# Substitutions in a nanobody against a DUF4162 domain-containing protein

The target is a DUF4162 domain-containing protein from an unclassified *Geomicrobium*.

Target sequence: MNNGQQVAYGSLQQIKAAYRSRTIRIKADFSLDYLLTLNGVIDVQEEAHETRVVVQTEAIVNAVFEALHNKGNVQLFAVEEPTLHDIFIDKAGSAHA

Starting nanobody, numbered sequentially along the chain: QVQLVESGGGLVQAGGSLRLSCAASGSISKDNNMGWYRQAPGKERELVAAIKSNGKTVYADSVKGRFTISRDNAKNTVYLQMNSLKPEDTAVYYCNFIERLRHWPIPGAINYWGKGTPVTVSS

Here is the predicted structure of the unmutated complex.
């Protein structure tokens, strides 16, 4: 869209609007790969101790939660959104707070 | 820069078969998903099948038992064998590569899309 050139301006609302996606941290005793079949799920990333599910928008979070029903045990379900701090830390190459 | 080239689409009668292929060129992480999405006119793009670098697969319920996804890591190529085709399978099929992002920013993955290859299943 023509307005995409304004995304780089420093408005926090525009930055957050450009990053409308969410990462859901899930710890479960069953495979979560099937979540890729849900509309709006971008990726399912298995890590050593949890799975990160990337979704297009926050509106998809409930669909992910409902899709866990009757599949097994879920020990963690947590929704993350990015912050400007996370963006700057990644560009700078390190740091924990 | 990753470039995706699809092939294998076309016109086929119901009950027939097609094999789609998609080759990725450029530098791409080995820790990725390859997949196929489809979009019929007036509908949203939907996942058909995905395959991880370790060979794990995911299928939409509507294609389970009829479609088989596979990959050739040496050629950076993903295939979709489509058997027992139905008119409902008529769509443009898009190749997809997903590179994982281990650090912020959002989204936690980068999607790369092909231009699509049309598949028409006549009754």
């Amino acid at each position: 869209m023509n307005n995409g050139q304004q995304v780089a301006y420093g408005s926090l609302q525009q930055i957050k609007a450009a990053y409308r996606s969410r990462t859901i941290r899930i710890k479960a005793d069953f495979s979560l790969d099937y979540l890729l079949t849900l509309n709006g799920v971008i990726d399912v990333q298995e890590e050593a101790h949890e799975t990160r599910v990337v979704v297009q928008t926050e509106a998809i979070v409930n669909a992910v939660f409902e899709a866990l029903h009757n599949k097994g045990n879920v020990q963690l379900f947590a929704v993350e959104e990015p912050t400007l701090h996370d963006i700057f830390i990644d560009k700078a190459g390190s740091a924990h707070a | 820069q990753v470039q995706l080239v699809e092939s294998g689409g076309g016109l086929v009668q119901a009950g027939g078969s097609l094999r789609l292929s998609c080759a990725a060129s450029g530098s791409i992480s080995k820790d990725n998903n390859m997949g196929w999405y489809r979009q019929a006119p007036g509908k949203e793009r939907e996942l058909v099948a995905a395959i991880k670098s370790n060979g794990k697969t995911v299928y939409a319920d509507s294609v389970k038992g009829r479609f088989t996804i596979s990959r050739d890591n040496a050629k950076n190529t993903v295939y979709l064998q489509m058997n027992s085709l139905k008119p409902e399978d008529t769509a443009v099929y898009y190749c997809n590569f997903i590179e994982r992002l281990r650090h912020w920013p959002i989204p936690g993955a980068i999607n790369y899309w092909g231009k699509g290859t049309p598949v028409t299943v006549s009754s």

The structures and the binding changes described below were all computed with a structure prediction model, and none was measured in the lab.

**Candidate 1.** The first substitution was p.Gly108Glu, in CDR3, the long loop that often dominates a nanobody's contacts. It replaced a residue with no side chain by a long, negatively charged one. The model had not settled on a way to dock the parent, so no contact could be assigned to Gly108. In this model, p.Gly108Glu appeared to leave the binder no better or worse at binding the target. Docking stayed unsettled, so the contacts cannot say why. The starting design remained the parent.

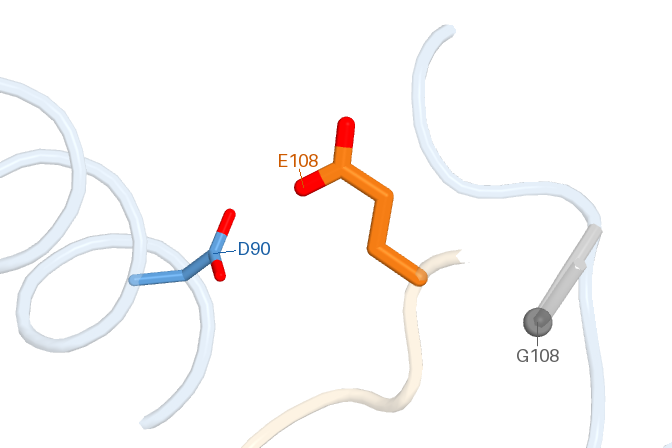
Close-up of p.Gly108Glu, with the old binder laid onto the new pose; the old side chain is gray, the new one orange and the target's Asp90 blue. Only one of the repeated predictions is pictured each time, with dashes for its possible hydrogen bonds; the text goes by what most predictions agree on, which may be fewer bonds.

**Candidate 2.** Next came p.Pro107Leu, one position earlier in CDR3, exchanging a rigid ring for a flexible, greasy side chain. Pro107 had no reliable contact in the parent either. The p.Pro107Leu variant's affinity for the target was estimated to be close to that of the parent. There was still no trustworthy docked pose, and so no structural reason to offer. The parent was unchanged.

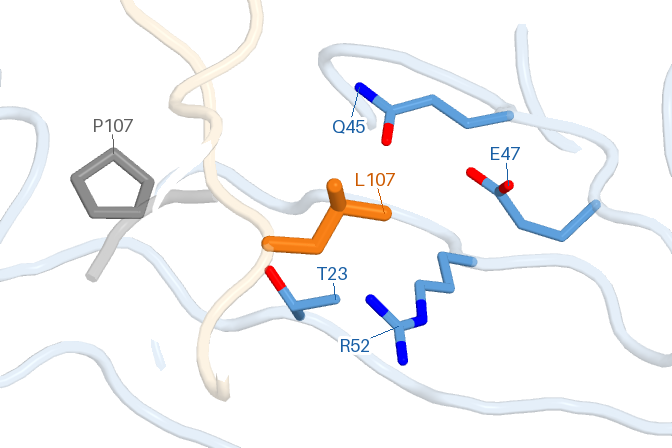
Close-up of p.Pro107Leu, with the old binder laid onto the new pose and the target's Thr23, Gln45, Glu47 and Arg52 drawn.

**Candidate 3.** The substitution p.Asn33Asp moved to CDR1. Asparagine and aspartate are nearly the same size, but aspartate carries a negative charge. The parent's Asn33 had no dependable contact. For complex formation with the target, the predicted consequence of p.Asn33Asp was a loss. Docking remained uncertain, so any reason is tentative, though the added negative charge may be unwelcome near the target's acidic residues. The variant was set aside.

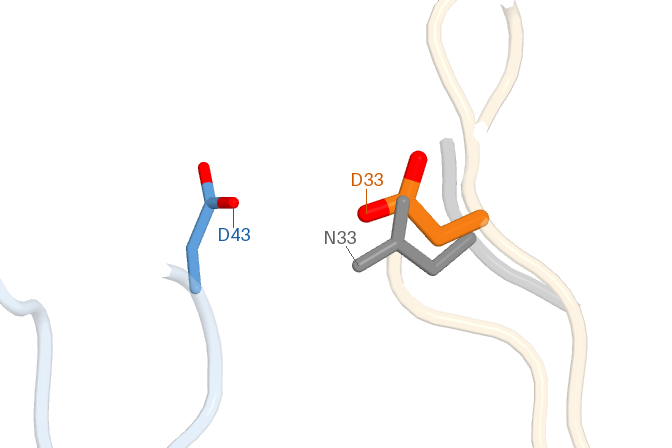
Close-up of p.Asn33Asp, with the old binder laid onto the new pose and the target's Asp43 drawn.

**Candidate 4.** The same CDR1 position was changed again, this time by p.Asn33Thr, which brings in a smaller side chain that is polar but uncharged. The starting point was the same Asn33, with no dependable contact. In this model, p.Asn33Thr appeared to leave the binder better at binding the target. A usable pose now emerged, with Thr33 lightly touching the target's Asp43. A compact, neutral, polar side chain may sit more easily beside that acid than a charged one. This variant became the parent.

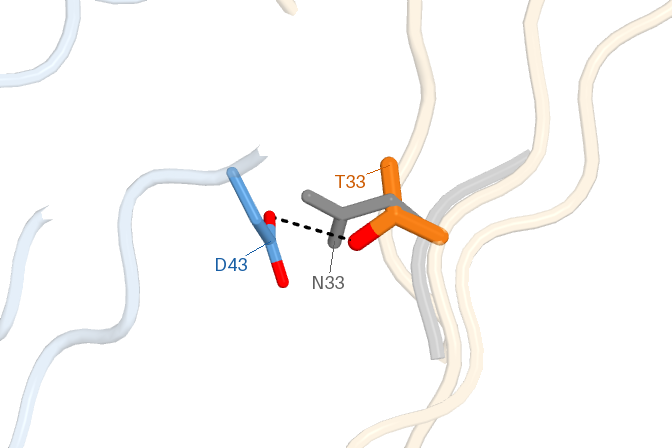
Close-up of p.Asn33Thr, with the old binder laid onto the new pose and the target's Asp43 drawn.

**Candidate 5.** Two substitutions came together: p.Lys56Arg + p.Ile106Pro. In the parent, Lys56 in CDR2 formed salt bridges with the target's Asp33 and Glu46 and also lay against Asp33. Ile106 in CDR3 made only light contact with the target's Thr23, Glu80, Glu81 and Asp86. The double variant's affinity for the target was estimated to be higher than that of the parent. Arg56 kept both salt bridges, and Pro106 rested against the target's Pro82. The pose also shifted, costing Pro105 its contact with the target's Asp86 and Ile110 its contact with Gln14. Keeping a positive charge between two acids probably helped, but the pair cannot be separated. Both changes were carried forward.

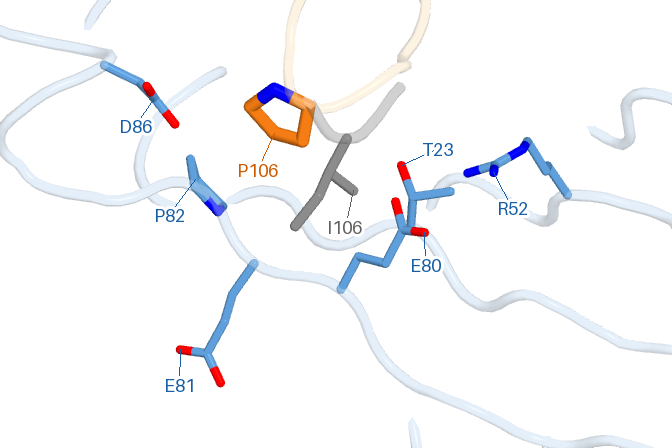
Close-up of p.Ile106Pro, with the target's Thr23, Arg52, Glu80, Glu81, Pro82 and Asp86 drawn.

**Candidate 6.** The next pair, p.Arg100Tyr + p.Gly108His, lay entirely in CDR3. The parent's Arg100 formed a salt bridge with the target's Glu47, hydrogen-bonded to Gln45 and lay against both. Gly108 hydrogen-bonded to Gln45 through its backbone. For complex formation with the target, the predicted consequence of the pair was a large loss. The model no longer found a reliable pose. Tyrosine cannot replace arginine's positive charge opposite Glu47, which may be part of the reason, but the two changes were not tested apart. The parent stood.

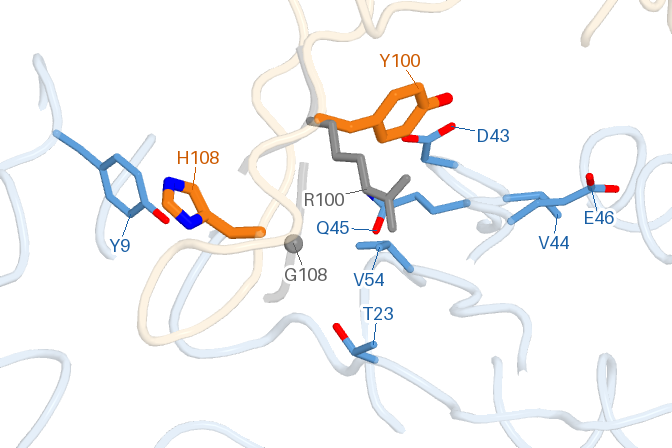
Close-up of p.Arg100Tyr + p.Gly108His, with the variant laid onto the earlier design's pose and target residues including Asp43, Gln45 and Glu46 drawn.

**Candidate 7.** Here p.Gly108Leu was made alone, putting a bulky greasy side chain where the parent's glycine made its backbone hydrogen bond to the target's Gln45. In this model, p.Gly108Leu appeared to leave the binder worse at binding the target. Leu108 lay against the target's Ala18, but the backbone bond was gone and the pose had shifted. Arg100 exchanged its contacts with the target's Gln45 and Glu47 for a salt bridge with Asp43, while Lys52 and Arg102 gained salt bridges with Asp33 and Glu47. Leucine's bulk probably displaced the loop, and the new contacts did not make up for it. The variant was dropped.

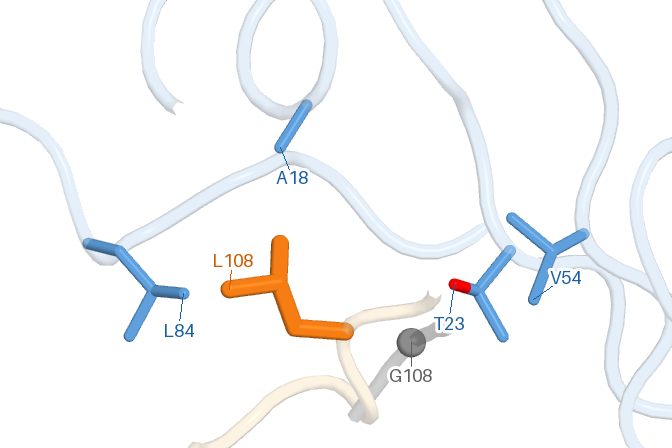
Close-up of p.Gly108Leu, with the target's Ala18, Thr23, Val54 and Leu84 drawn.

**Candidate 8.** Another CDR3 pair followed, p.Arg100Leu + p.Pro105Tyr. Arg100 again started with its salt bridge to the target's Glu47 and hydrogen bond to Gln45, whereas Pro105 had no lasting contact with the target. The double variant's affinity for the target was estimated to be far lower than that of the parent. No reliable pose survived. Leucine has no charge to offer Glu47, a likely contributor, although the tyrosine may share the blame. The parent was kept.

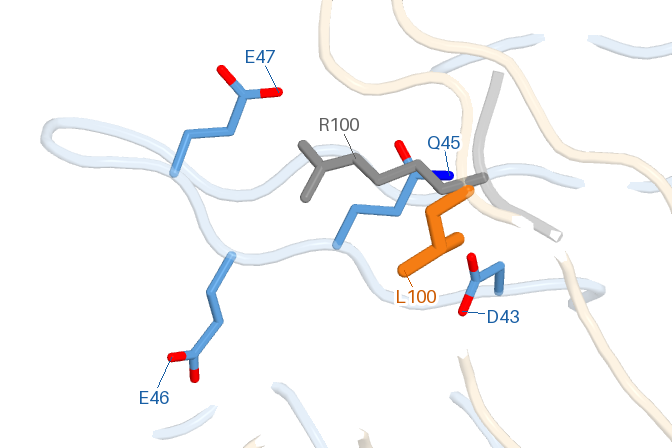
Close-up of p.Arg100Leu, with the variant laid onto the earlier design's pose and the target's Asp43, Gln45, Glu46 and Glu47 drawn.

**Candidate 9.** The pair p.Arg56Asp + p.Pro107Gln reversed a charge in CDR2 and changed a CDR3 proline. Arg56 was bridging the target's Asp33 and Glu46, and Pro107 made a backbone hydrogen bond to Thr23. For complex formation with the target, the predicted consequence of the pair was a loss. Asp56 held no steady contact, as expected if its negative charge is repelled by the two acids. Gln107 kept the backbone bond and also lay against the target's Arg52. The pose moved, and Arg100 left Gln45 and Glu47 for Asp43. The pair was not adopted.

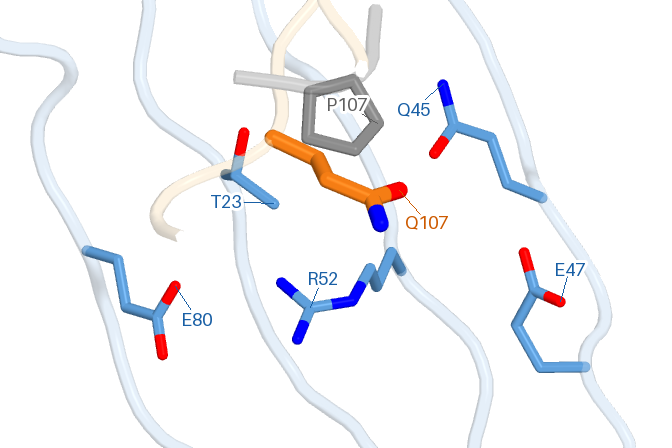
Close-up of p.Pro107Gln, with the target's Thr23, Gln45, Glu47, Arg52 and Glu80 drawn.

**Candidate 10.** Attention returned to CDR1 with p.Thr33Ile, which trades a polar side chain for a greasy one of similar shape. The parent's Thr33 only grazed the target's Asp43. In this model, p.Thr33Ile appeared to leave the binder much worse at binding the target, and the reliable pose was lost. Isoleucine cannot hydrogen-bond through its side chain, a poor match for an acid, but so light a contact does not fully explain so large a drop. Thr33 stayed.

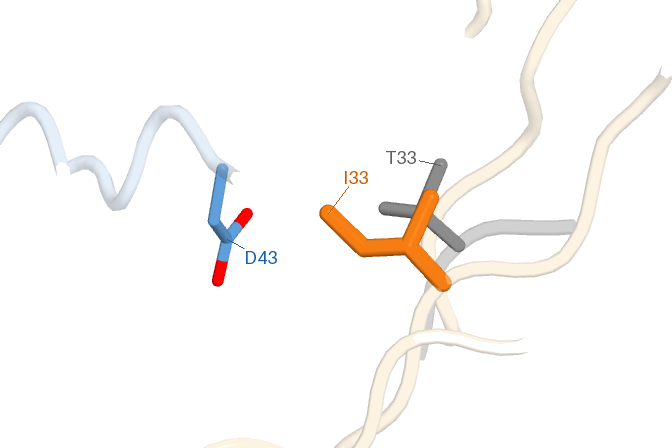
Close-up of p.Thr33Ile, with the target's Asp43 drawn.

**Candidate 11.** The pair p.Lys52Leu + p.Asn111Gln touched CDR2 and the end of CDR3. The side chain of Lys52 hydrogen-bonded to the backbone of the target's Val44, and Asn111 made slight contact with Ile42. The double variant's affinity for the target was estimated to be higher than that of the parent. Leu52 now lay against the target's Asp33, and Gln111, one carbon longer, made fuller contact with Ile42. Thr33 gained a hydrogen bond to the target's Asp43, and Asn54 one to Glu46. Near the target's Pro82, Pro107 took over from Pro106. Gln111's extra reach may have helped, but the credit cannot be divided. Both substitutions joined the parent.

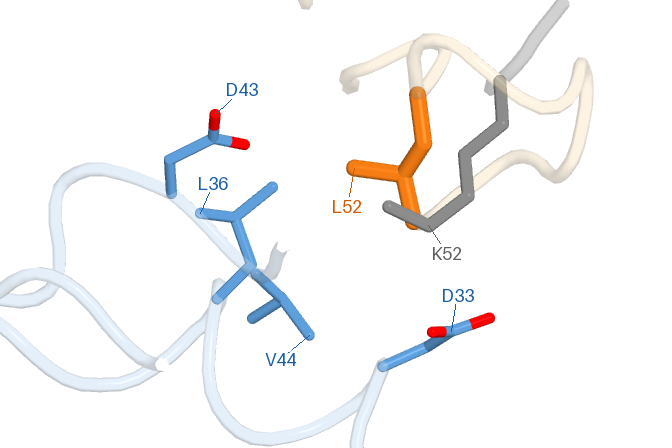
Close-up of p.Lys52Leu, with the target's Asp33, Leu36, Asp43 and Val44 drawn.

**Candidate 12.** Two changes, p.Leu52Pro + p.Pro106Ala, were made to this new parent. Its Leu52 lay against the target's Asp33, and Pro106 brushed Thr23 and Pro82. For complex formation with the target, the predicted consequence of the pair was a large loss. Pro52 made no steady contact, and Asn54 lost its hydrogen bond to the target's Glu46. Ala106 still made light contact, now with Thr23, Arg52 and Glu80. Proline's rigidity may have disturbed CDR2, though the pairing leaves that open. The parent was retained.

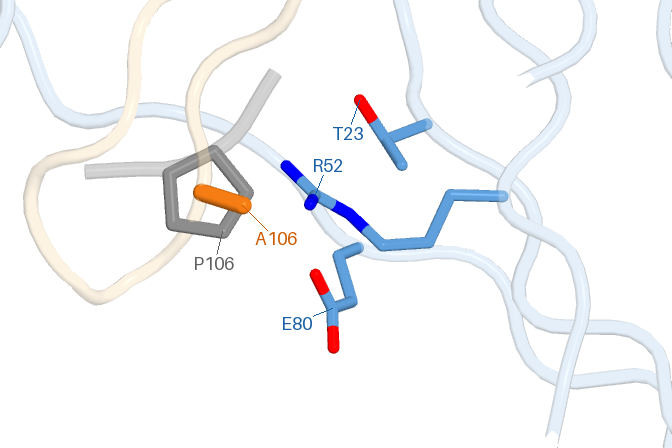
Close-up of p.Pro106Ala, with the target's Thr23, Arg52 and Glu80 drawn.

**Candidate 13.** A small trim followed at the start of CDR3: p.Ile98Val, which removes one carbon. Ile98 lay against the target's Ile42 and Asp43. In this model, p.Ile98Val appeared to leave the binder better at binding the target. Val98 touched the same two residues, while Pro107 lost its contact with the target's Pro82. The contacts therefore do not account for the gain; a slightly easier fit for the smaller side chain is only a possibility. The variant became the parent.

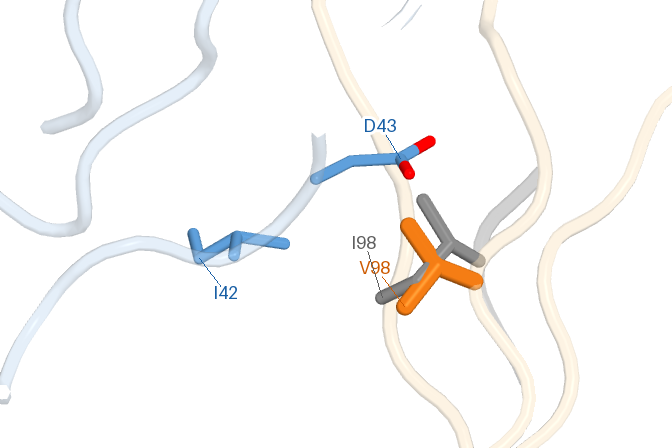
Close-up of p.Ile98Val, with the target's Ile42 and Asp43 drawn.

**Candidate 14.** The substitution p.Trp104Ser replaced a large aromatic side chain in CDR3 with a tiny polar one. Trp104 had no steady contact with the target. The p.Trp104Ser variant's affinity for the target was estimated to be close to that of the parent. Ser104 made no steady contact either, which fits the outcome, although the pose did shift. The parent kept its tryptophan.

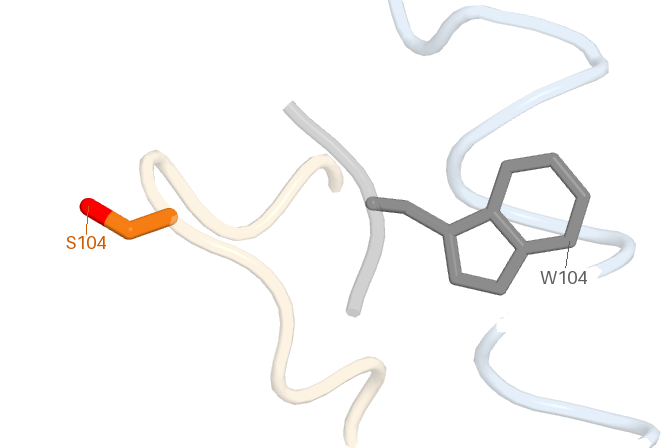
Close-up of p.Trp104Ser, with the old binder laid onto the new pose and no target residue close enough to be drawn.

**Candidate 15.** CDR1 was revisited with p.Thr33Leu, at a point when Thr33 was hydrogen-bonded to the target's Asp43. For complex formation with the target, the predicted consequence of p.Thr33Leu was a loss. Leu33 only skimmed the target's Leu36, Ile42 and Asp43. In the shifted pose, Leu52 came away from Asp33, Asn54 lost its bond to Glu46, and Arg100 switched from Glu47 to Asp43. A larger side chain unable to hydrogen-bond probably suits this spot poorly. Thr33 was kept.

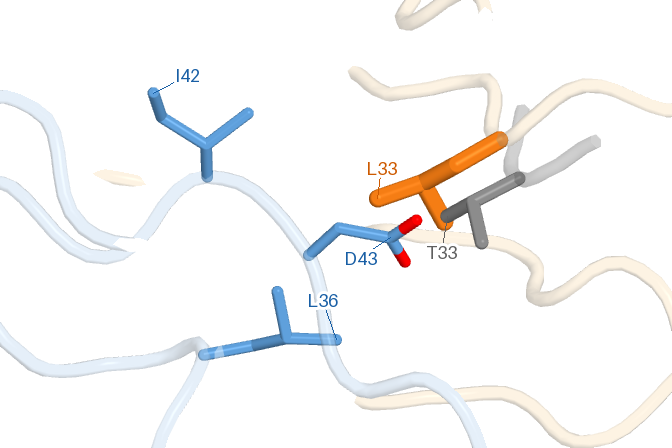
Close-up of p.Thr33Leu, with the target's Leu36, Ile42 and Asp43 drawn.

**Candidate 16.** In CDR2, p.Leu52Ala cut back the side chain lying against the target's Asp33. In this model, p.Leu52Ala appeared to leave the binder much worse at binding the target. Ala52 held no steady contact, the pose shifted, and Asn54 lost its hydrogen bond to the target's Glu46. Arg56 pressed against Glu46 and Arg100 gained a salt bridge with Asp43, without rescuing the prediction. Alanine is probably too short to fill leucine's place. Leu52 remained.

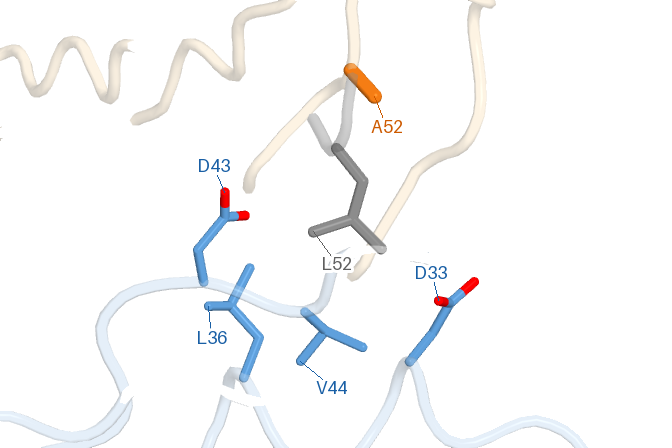
Close-up of p.Leu52Ala, with the target's Asp33, Leu36, Asp43 and Val44 drawn.

**Candidate 17.** The same leucine was then exchanged for a long, positively charged side chain by p.Leu52Arg. The p.Leu52Arg variant's affinity for the target was estimated to be lower than that of the parent. Yet Arg52 formed a salt bridge with the target's Asp33, and its side chain hydrogen-bonded to the backbone of Val44. Asn54 again lost its bond to Glu46. That loss may have outweighed the gains, since charge alone did not replace what leucine provided. The parent was unchanged.

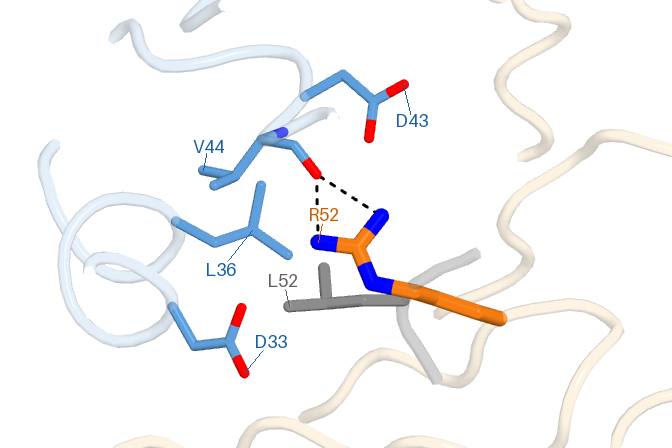
Close-up of p.Leu52Arg, with the target's Asp33, Leu36, Asp43 and Val44 drawn.

**Candidate 18.** Last came p.Leu52His, placing a polar aromatic ring at the spot where leucine lay against the target's Asp33. For complex formation with the target, the predicted consequence of p.Leu52His was a loss. His52 had no steady contact. Arg56 compensated in part, lying against Asp33 and Glu46 and hydrogen-bonding through its side chain to the backbone of Val44, but Asn54's bond to Glu46 was gone. Histidine probably fills the space less well than leucine. The variant was not kept.

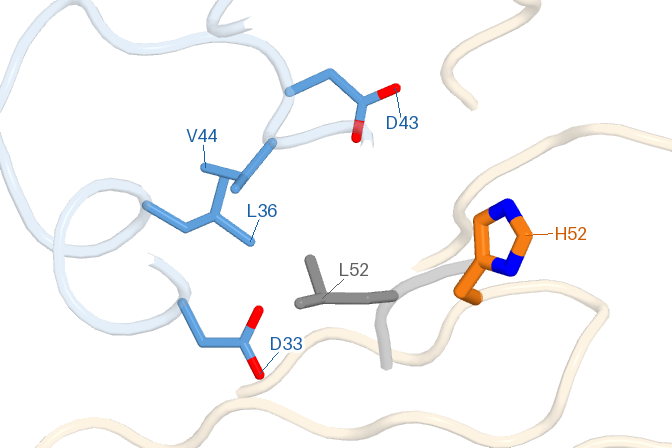
Close-up of p.Leu52His, with the target's Asp33, Leu36, Asp43 and Val44 drawn.

## The final design

The overall best was the parent established by candidate 13. It carries p.Asn33Thr, p.Lys52Leu, p.Lys56Arg, p.Ile98Val, p.Ile106Pro and p.Asn111Gln, and is predicted to bind far better than the starting design, in a pose the model is confident about.

Final nanobody: QVQLVESGGGLVQAGGSLRLSCAASGSISKDNTMGWYRQAPGKERELVAAILSNGRTVYADSVKGRFTISRDNAKNTVYLQMNSLKPEDTAVYYCNFVERLRHWPPPGAIQYWGKGTPVTVSS

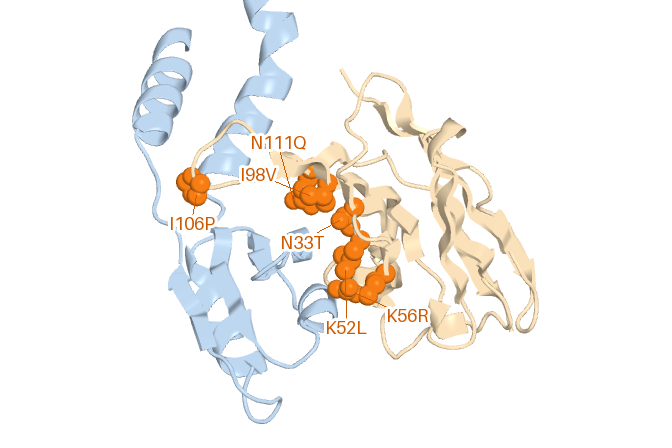
The whole final complex, with the target pale blue, the binder pale orange and the side chains that differ from the start shown as orange spheres.

## What this target wants from a binder

The predictions favor a binder that meets the target's acidic patch with well-placed positive charge, supported by compact polar and greasy contacts. Position 33 is the clearest case: threonine, small and neutral, does best beside the target's Asp43, while aspartate, isoleucine and leucine all fared worse. Position 52 favors leucine against Asp33. Alanine, arginine and histidine each lost ground on their own, and proline did so as part of a pair.

Position 56 appears to want a positive charge between the target's Asp33 and Glu46, and position 100 an arginine facing Glu47, even with the target's like-charged Arg52 nearby. Both lessons rest on paired changes, so they carry some doubt. At 108, glycine is the safer choice: leucine alone was harmful once a pose existed, though glutamate made no difference before then. Valine is favored over isoleucine at 98, against Ile42 and Asp43, and glutamine at 111 offers useful reach to Ile42.

Other contacts in the final model went untested: Glu44 with the target's Asn39, Leu47 with Leu36 and Thr37, Asn54 with Glu46, Val58 with Asp33 and Leu36, and Ile110 with Gln14. They are sensible to preserve, especially Asn54, whose bond was missing from every losing change at position 52. What to avoid is negative charge at 33 or 56, greasy side chains at 33, and bulk at 108. Trp104, by contrast, seems free to change.